Target, F-box protein 7 (SKIP32) from Arabidopsis thaliana: MTSDALTIPSELESALRLRTVQYFITKRPWLDLYGVHVRPVPPFGSTSRKPHFDPALIHRCLPDELLFEVFARMMPYDLGRASCVCRKWRYTVRNPMFWRNACLKAWQTAGVIENYKILQSKYDGSWRKMWLLRSRVRTDGLYVSRNTYIRAGIAEWKITNPVHIVCYYRYIRFYPSGRFLYKNSSQKLKDVAKYMNFKASKSENLYKGTYTLSMSDDKIEAAVLYPGTRPTVLRIRLRLRGTAIGANNRMDLLSLVTSGVNDEEISSTEEDILGLVEGWEDDETHNPDIPAVSHKRGMTAFVFVPFEEVDESVLNLPPEKMDYYVTG

Starting nanobody, numbered sequentially along the chain: EVKLVESGGGLVQPGGSLRLSCAASGRIFSSYDMGWYRQTPGKQRDLVADITSGGDTKYGDSVKGRFTISRDNTKNTVYLQMNSLKPEDTAVYYCARGYEVYEYSGYTVYDYWGQGTQVTVSS

Structure prediction before any mutation:
Amino acid sequence: MTSDALTIPSELESALRLRTVQYFITKRPWLDLYGVHVRPVPPFGSTSRKPHFDPALIHRCLPDELLFEVFARMMPYDLGRASCVCRKWRYTVRNPMFWRNACLKAWQTAGVIENYKILQSKYDGSWRKMWLLRSRVRTDGLYVSRNTYIRAGIAEWKITNPVHIVCYYRYIRFYPSGRFLYKNSSQKLKDVAKYMNFKASKSENLYKGTYTLSMSDDKIEAAVLYPGTRPTVLRIRLRLRGTAIGANNRMDLLSLVTSGVNDEEISSTEEDILGLVEGWEDDETHNPDIPAVSHKRGMTAFVFVPFEEVDESVLNLPPEKMDYYVTG
Amino acid sequence: EVKLVESGGGLVQPGGSLRLSCAASGRIFSSYDMGWYRQTPGKQRDLVADITSGGDTKYGDSVKGRFTISRDNTKNTVYLQMNSLKPEDTAVYYCARGYEVYEYSGYTVYDYWGQGTQVTVSS
Repeated sequence: MTSDALTIPSELESALRLRTVQYFITKRPWLDLYGVHVRPVPPFGSTSRKPHFDPALIHRCLPDELLFEVFARMMPYDLGRASCVCRKWRYTVRNPMFWRNACLKAWQTAGVIENYKILQSKYDGSWRKMWLLRSRVRTDGLYVSRNTYIRAGIAEWKITNPVHIVCYYRYIRFYPSGRFLYKNSSQKLKDVAKYMNFKASKSENLYKGTYTLSMSDDKIEAAVLYPGTRPTVLRIRLRLRGTAIGANNRMDLLSLVTSGVNDEEISSTEEDILGLVEGWEDDETHNPDIPAVSHKRGMTAFVFVPFEEVDESVLNLPPEKMDYYVTG
Repeated sequence: EVKLVESGGGLVQPGGSLRLSCAASGRIFSSYDMGWYRQTPGKQRDLVADITSGGDTKYGDSVKGRFTISRDNTKNTVYLQMNSLKPEDTAVYYCARGYEVYEYSGYTVYDYWGQGTQVTVSS
């Protein structure tokens, strides 16, 4: 399953599918760090003509403990790539420790004890099974919702029916910590992606918030603060899904609700503003003097784009060049 | 590609007038809201004026009655007429293009900005 789920889809699709093997070989994650193959090689080349009379040189330079340390820092996608390098690395990647680290990072908000309970009760003690089957948000890219609406233009003498199409995007980036970023912009994905981080000082309309994922129904409860003289919370409800098992590359937008908050509660941290994620209508941080408003437009589902696919994504194409139609 | 180019800034005496222009590239100018913002060093950008695609205008409190925003959709240009200028109007003035956000009816998100034009009011 893990090797069958190995995909480098945007990189391969962008670089032509015929280059899949070459791209993987040339982008191996430890070439820059170690510069060696797993098997011992002669000091002055990679040729197999030399006898292996000094096979310990590679082993002396890369003890198993260092190899494990490198793999422990890899993302699961990179672990899949490593399993294609050689037999030693393939066996090493199957070590449950690497899948454990990936799982504990992905679900770090639940804490170590709760994750072990879930591992035993639902995944038969298998960290790999948990990684593949347990719902998680993707944190290695952006979720993008593309929306359009029609806006009447100012009537002009020669144009009797000035109708214009506005195209805008909702961008979401999740972090394993339970924080996330939200941006609403008419700018294209390739222009936005570099500013989707907590350190970006030039990103207009980038909002910070917190989220939770319910494992029982794959629902995400998220909230962002719109600061200002009239502070407002946008609450977003999503359902996580995928085009394949474990892909987690789609989200349905279930609801968008805005409401005011008390100014004294705004001075608290972002976590206080979110409050209870379940049943947000019962949230004590909700300001009853500013009623909640449910929004029904701009509800297009989200599509996930890994960071390495951003520049080549079809979401950068203008509406008239998409392979599906966009009607006014 | 959307590009906004401001012009018309300069040095002017208190009580004087300037007219700023912002030329927008692209055929969809008339569908969007346009605005003028200003920024002094070390401070956030402040709204000066905006004008919707339908022609409705809004002004910052400090410029009401002195500044007038207008647009010419045939020239893809937005103007800011600034009268009775004061030294506190000294700033870099930015043109911006935006659209209405559904989660905030009547709230315009400005996501394209010009490079700015300097306005200096001093004797």

All structures and outcomes described here are computed predictions, not measurements.

## Step 1: Y102F/E103P/S105Y

With the starting nanobody as the reference, the predicted binding outlook for Y102F/E103P/S105Y is negative. In the original CDR3 loop, Y102 rests against target Y149 and R297, E103 forms a salt bridge with target R170, and S105 has no stable partner. Proline cannot keep that bridge, but the variant cannot be docked reliably, so the cause remains uncertain.

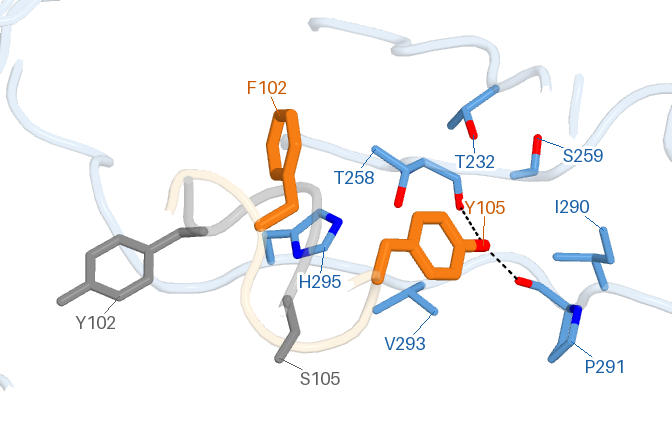
Y102F and S105Y (old side chains gray, new ones orange) are shown with target residues in blue, including T232, T258 and H295. Here and below, any dashes link polar atoms that lie close in one sampled model; only those that persist from model to model count as bonds in the text.

## Step 2: S105W

The predicted outcome of S105W is a gain in binding. Where serine makes no lasting contact, tryptophan lies against target R230 and T232 and hydrogen bonds to the backbone of the former. Its large ring probably spans a gap that serine cannot. This variant becomes the reference.

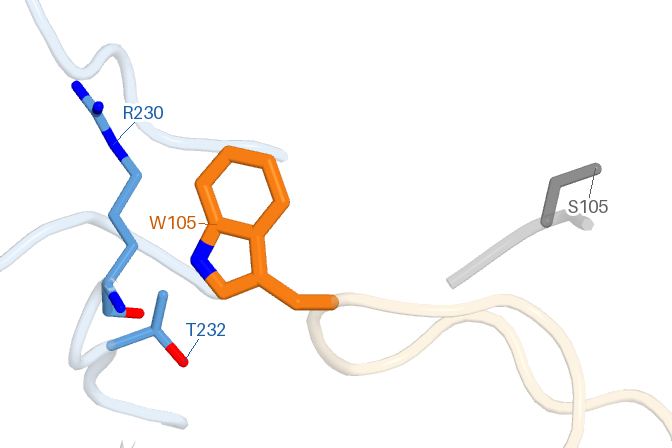
S105W is shown with target R230 and T232, the old binder overlaid on the new pose.

## Step 3: G55S/Y102F/V109F

Against the reference, G55S/Y102F/V109F ties on predicted affinity. The binder shifts, and F102 leaves target R297 for target L234, L256 and H295. F109, also in CDR3, reaches target N184 and Y226, while CDR2 position 55 still only grazes target I154. The new packing may be offset by binder Y99 losing its hydrogen bonds to target N184. The reference stands.

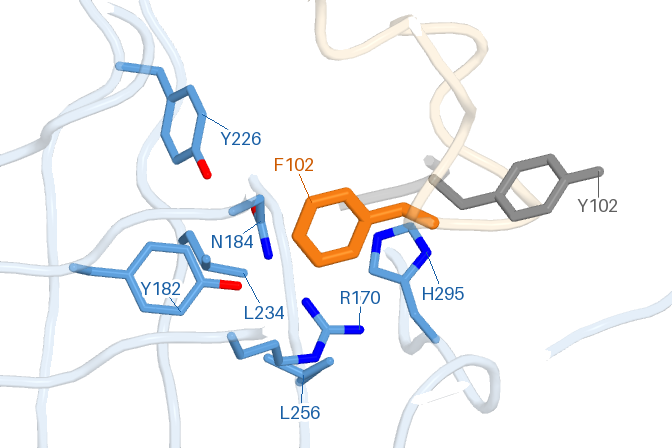
Y102F is shown with target residues including L234, L256 and H295.

## Step 4: V101E/Y104D

V101E/Y104D is expected to leave the binder about as potent as the reference. In CDR3, V101 simply touches target N184, whereas E101 forms a salt bridge with target R170 and hydrogen bonds to target Y182 and N184. Position 104 trades packing against target Y226 for a hydrogen bond to target H295. Binder E103 loses its own bridge to target R170, so one acid may merely replace another. Neither mutation is kept.

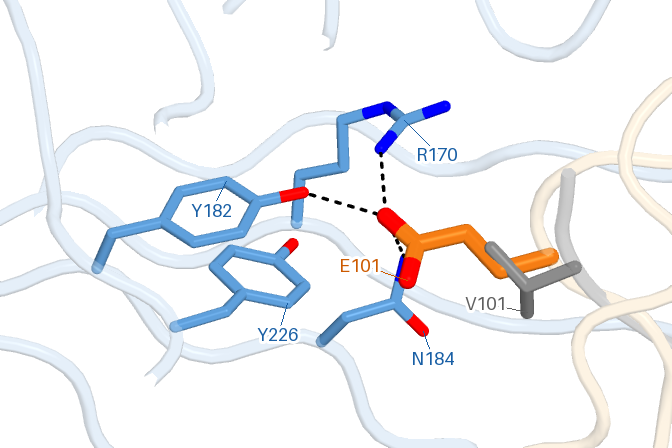
V101E is shown with target R170, Y182, N184 and Y226.

## Step 5: E103P/W105Y

For E103P/W105Y, the computed binding outlook is negative. The binder shifts, P103 settles against target Y149 and R297, and position 105 moves from target R230 and T232 to target V293, S294 and H295. Removing E103 sacrifices its bonds to target R170, Y182 and N184, a plausible cost, although the two mutations are not separated. The reference is unchanged.

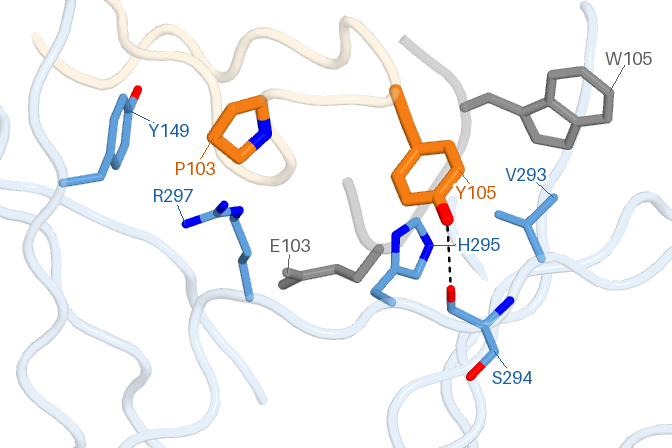
E103P and W105Y are shown with target Y149, V293, S294, H295 and R297, the old binder overlaid on the new pose.

## Step 6: V101E/Y102F/V109F

The predicted outcome of V101E/Y102F/V109F is a large gain in binding. E101 takes over from binder E103 at target R170, Y182 and N184, adding a hydrogen bond to target Y226. F102 exchanges target R297 for target L234, L256, T258 and H295, a largely nonpolar patch suited to a ring without a hydroxyl. F109 presses against target N205 and Y226, where valine made only glancing contact.

These mutations brought no gain when divided between steps 3 and 4. That suggests cooperation, although each of those variants carried another mutation too. All three enter the reference.

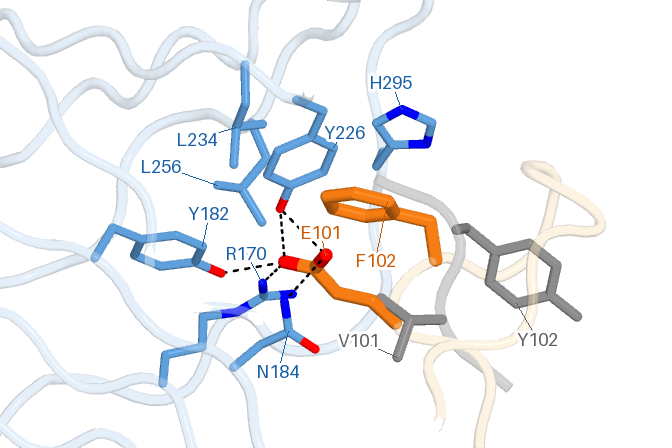
V101E and Y102F are shown with target R170, Y182, N184, Y226, L234, L256 and H295.

## Step 7: E103P/Y104D/W105S

Against the reference, E103P/Y104D/W105S loses slightly on predicted affinity and is set aside. P103 retains contact with target R297, and D104, replacing an unengaged tyrosine, forms a salt bridge to it. Serine, however, gives up the packing of W105 against target T232, T258 and H295, which probably outweighs the new bridge.

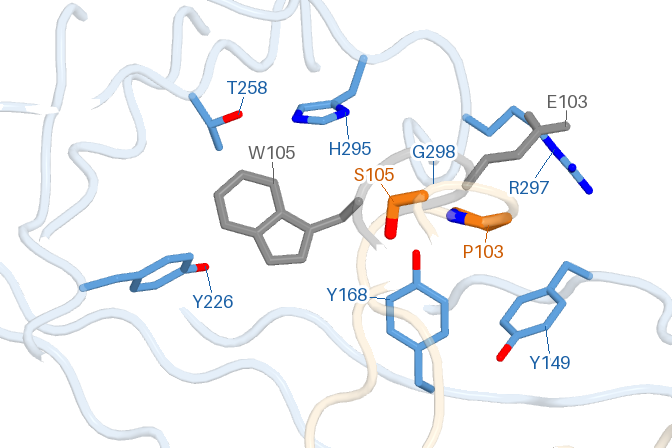
E103P and W105S are shown with target residues including Y149, T258, H295 and R297.

## Step 8: S31F/E101W/F102V

S31F/E101W/F102V is predicted to render the binder far less potent than the reference. It adds bulk where S31 in CDR1 meets target H164, removes the charge paired with target R170, and shrinks the side chain covering target L234 and L256. Any of these could matter, but no dependable binding mode emerges to distinguish them. None is retained.

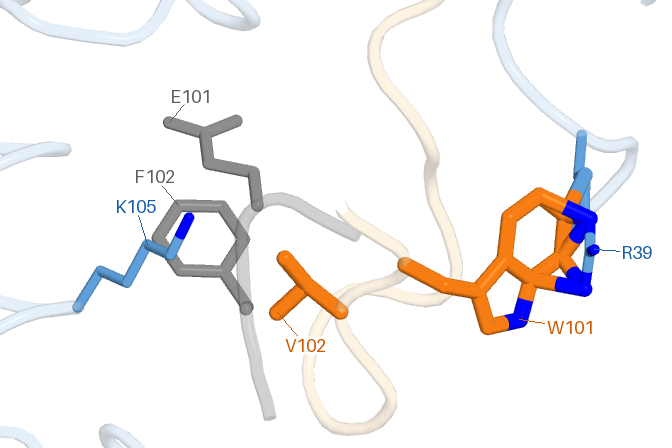
E101W and F102V are shown with target R39 and K105, the old binder overlaid on the new pose.

## Step 9: Y32T/E101Y/Y110S

The modelled binding outlook for Y32T/E101Y/Y110S is strongly negative, so the reference stays. In the reference, Y32 in CDR1 contacts target V166 and C167, E101 pairs with target R170, and Y110 in CDR3 only brushes target E204 and N205. The variant's placement is too uncertain to interpret. As in step 8, an aromatic replaces E101, which implicates the lost carboxylate without isolating it.

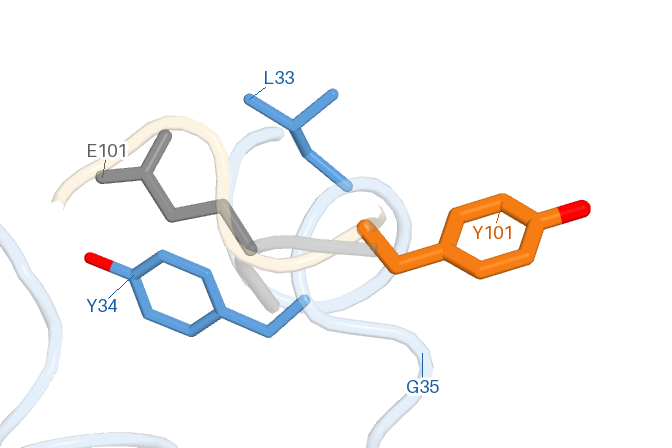
E101Y is shown with target L33, Y34 and G35, the old binder overlaid on the new pose.

## Step 10: I28T/S53T/E103P/Y104D

The predicted outcome of I28T/S53T/E103P/Y104D is a slight gain in binding. Position 28 in CDR1 remains unengaged, and T53 in CDR2 loses serine's hydrogen bonds to target R151 and A152. P103 releases target R297, while D104 only skims target S294 and H295.

These contacts do not explain the gain. It may arise elsewhere in CDR3, where Y107 and F109 now reach target P227 and the Y110 backbone bonds to target N205. The variant becomes the reference.

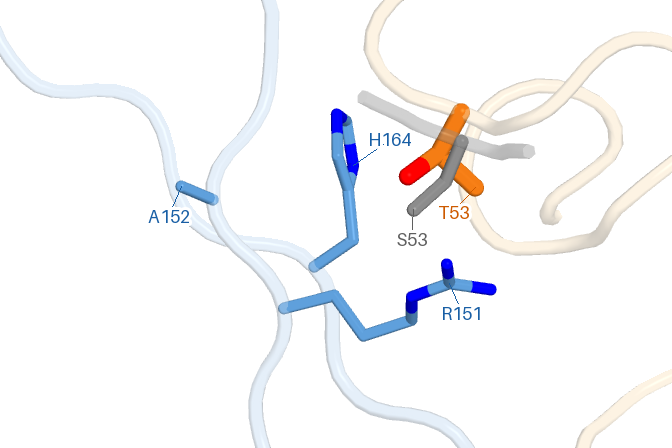
S53T is shown with target R151, A152 and H164.

## Step 11: E100F/F102T

Against the reference, E100F/F102T loses heavily on predicted affinity and is discarded. In CDR3, F100 preserves a backbone hydrogen bond to target Y149 and adds packing against target R151. T102 abandons target L234 and L256 and scarcely reaches target H295. Threonine is probably too small and polar for this patch, though removing the charge at position 100 may contribute.

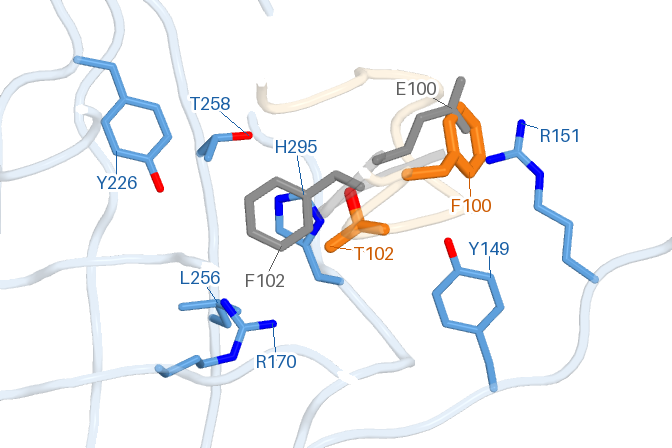
F102T and E100F are shown with target residues including Y149, R151, L256 and H295.

## Step 12: D50S/W105Y/Y107W

D50S/W105Y/Y107W is expected to leave binding potency about level with the reference. Position 50 in CDR2 has no steady partner either way. Y105 keeps target H295 but exchanges target Y226 for V293, while W107 leaves target P227 for target Y226 and T232. The aromatic packing seems to be redistributed with little net benefit, and the reference holds.

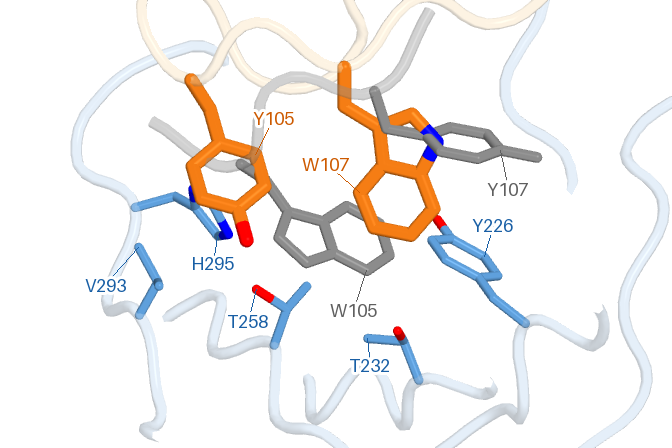
W105Y and Y107W are shown with target Y226, T232, T258, V293 and H295, the old binder overlaid on the new pose.

## Step 13: Y107W

For Y107W alone, the predicted binding outlook is slightly negative. The larger ring moves from target P227 to target T232. Binder W105 meanwhile loses target Y226, and binder F109 loses target N184, suggesting that the extra bulk unsettles neighboring rings. Y107 is retained.

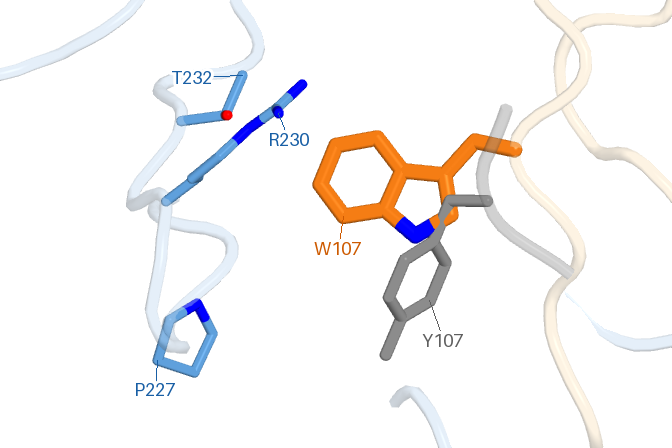
Y107W is shown with target P227, R230 and T232.

## Step 14: R27I/W105Y/Y107W

The predicted outcome of R27I/W105Y/Y107W is no real change in binding. I27 forfeits the CDR1 salt bridge to target E320, and Y105 and W107 swap partners as in step 12. Both ties hint that a smaller ring at 105 accommodates W107, though each includes a third mutation. The reference remains in place.

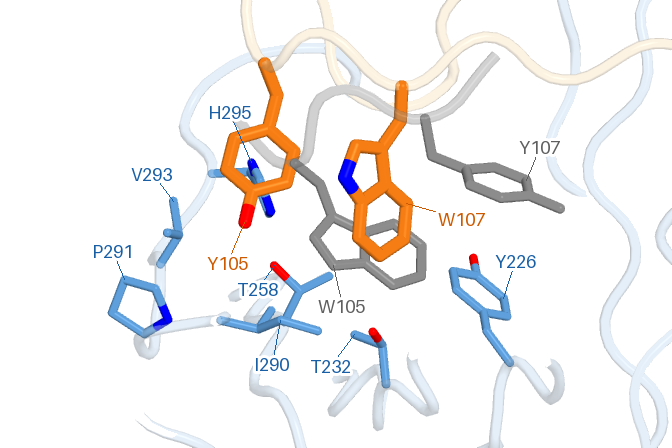
W105Y and Y107W are shown with target residues including Y226, T232, V293 and H295, the old binder overlaid on the new pose.

## The resulting design

The best design comes from step 10 and carries I28T/S53T/V101E/Y102F/E103P/Y104D/S105W/V109F. It is predicted to bind far better than the starting nanobody, with moderate confidence in the modelled interface.

Final sequence: EVKLVESGGGLVQPGGSLRLSCAASGRTFSSYDMGWYRQTPGKQRDLVADITTGGDTKYGDSVKGRFTISRDNTKNTVYLQMNSLKPEDTAVYYCARGYEEFPDWGYTFYDYWGQGTQVTVSS

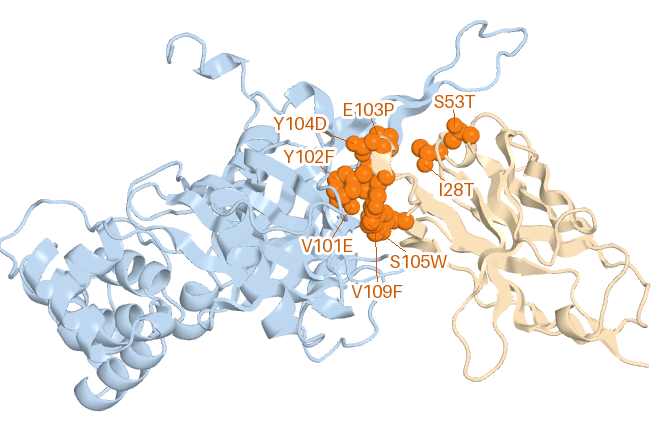
The final complex is shown with the target pale blue, the binder pale orange and side chains that differ from the start as orange spheres.

The predictions favor an interface carried by CDR3. Glutamate at 101 meets the polar cluster of target R170, Y182 and N184, phenylalanine at 102 covers target L234 and L256, and phenylalanine at 109 lies against target N205 and Y226. Their benefit appears as a set. Position 105 favors a large aromatic, with tryptophan improving on serine by itself. Binder Y99 and D111 hold the target stretch from N184 to Q187, supported by binder Y32 on target V166, although their contributions are not tested individually.

The predictions disfavor variants that leave target R170 without an acidic partner, shrink binder position 102, return 105 to serine, or place W107 beside W105. Proline at 103 appears tolerable only once E101 supplies the salt bridge.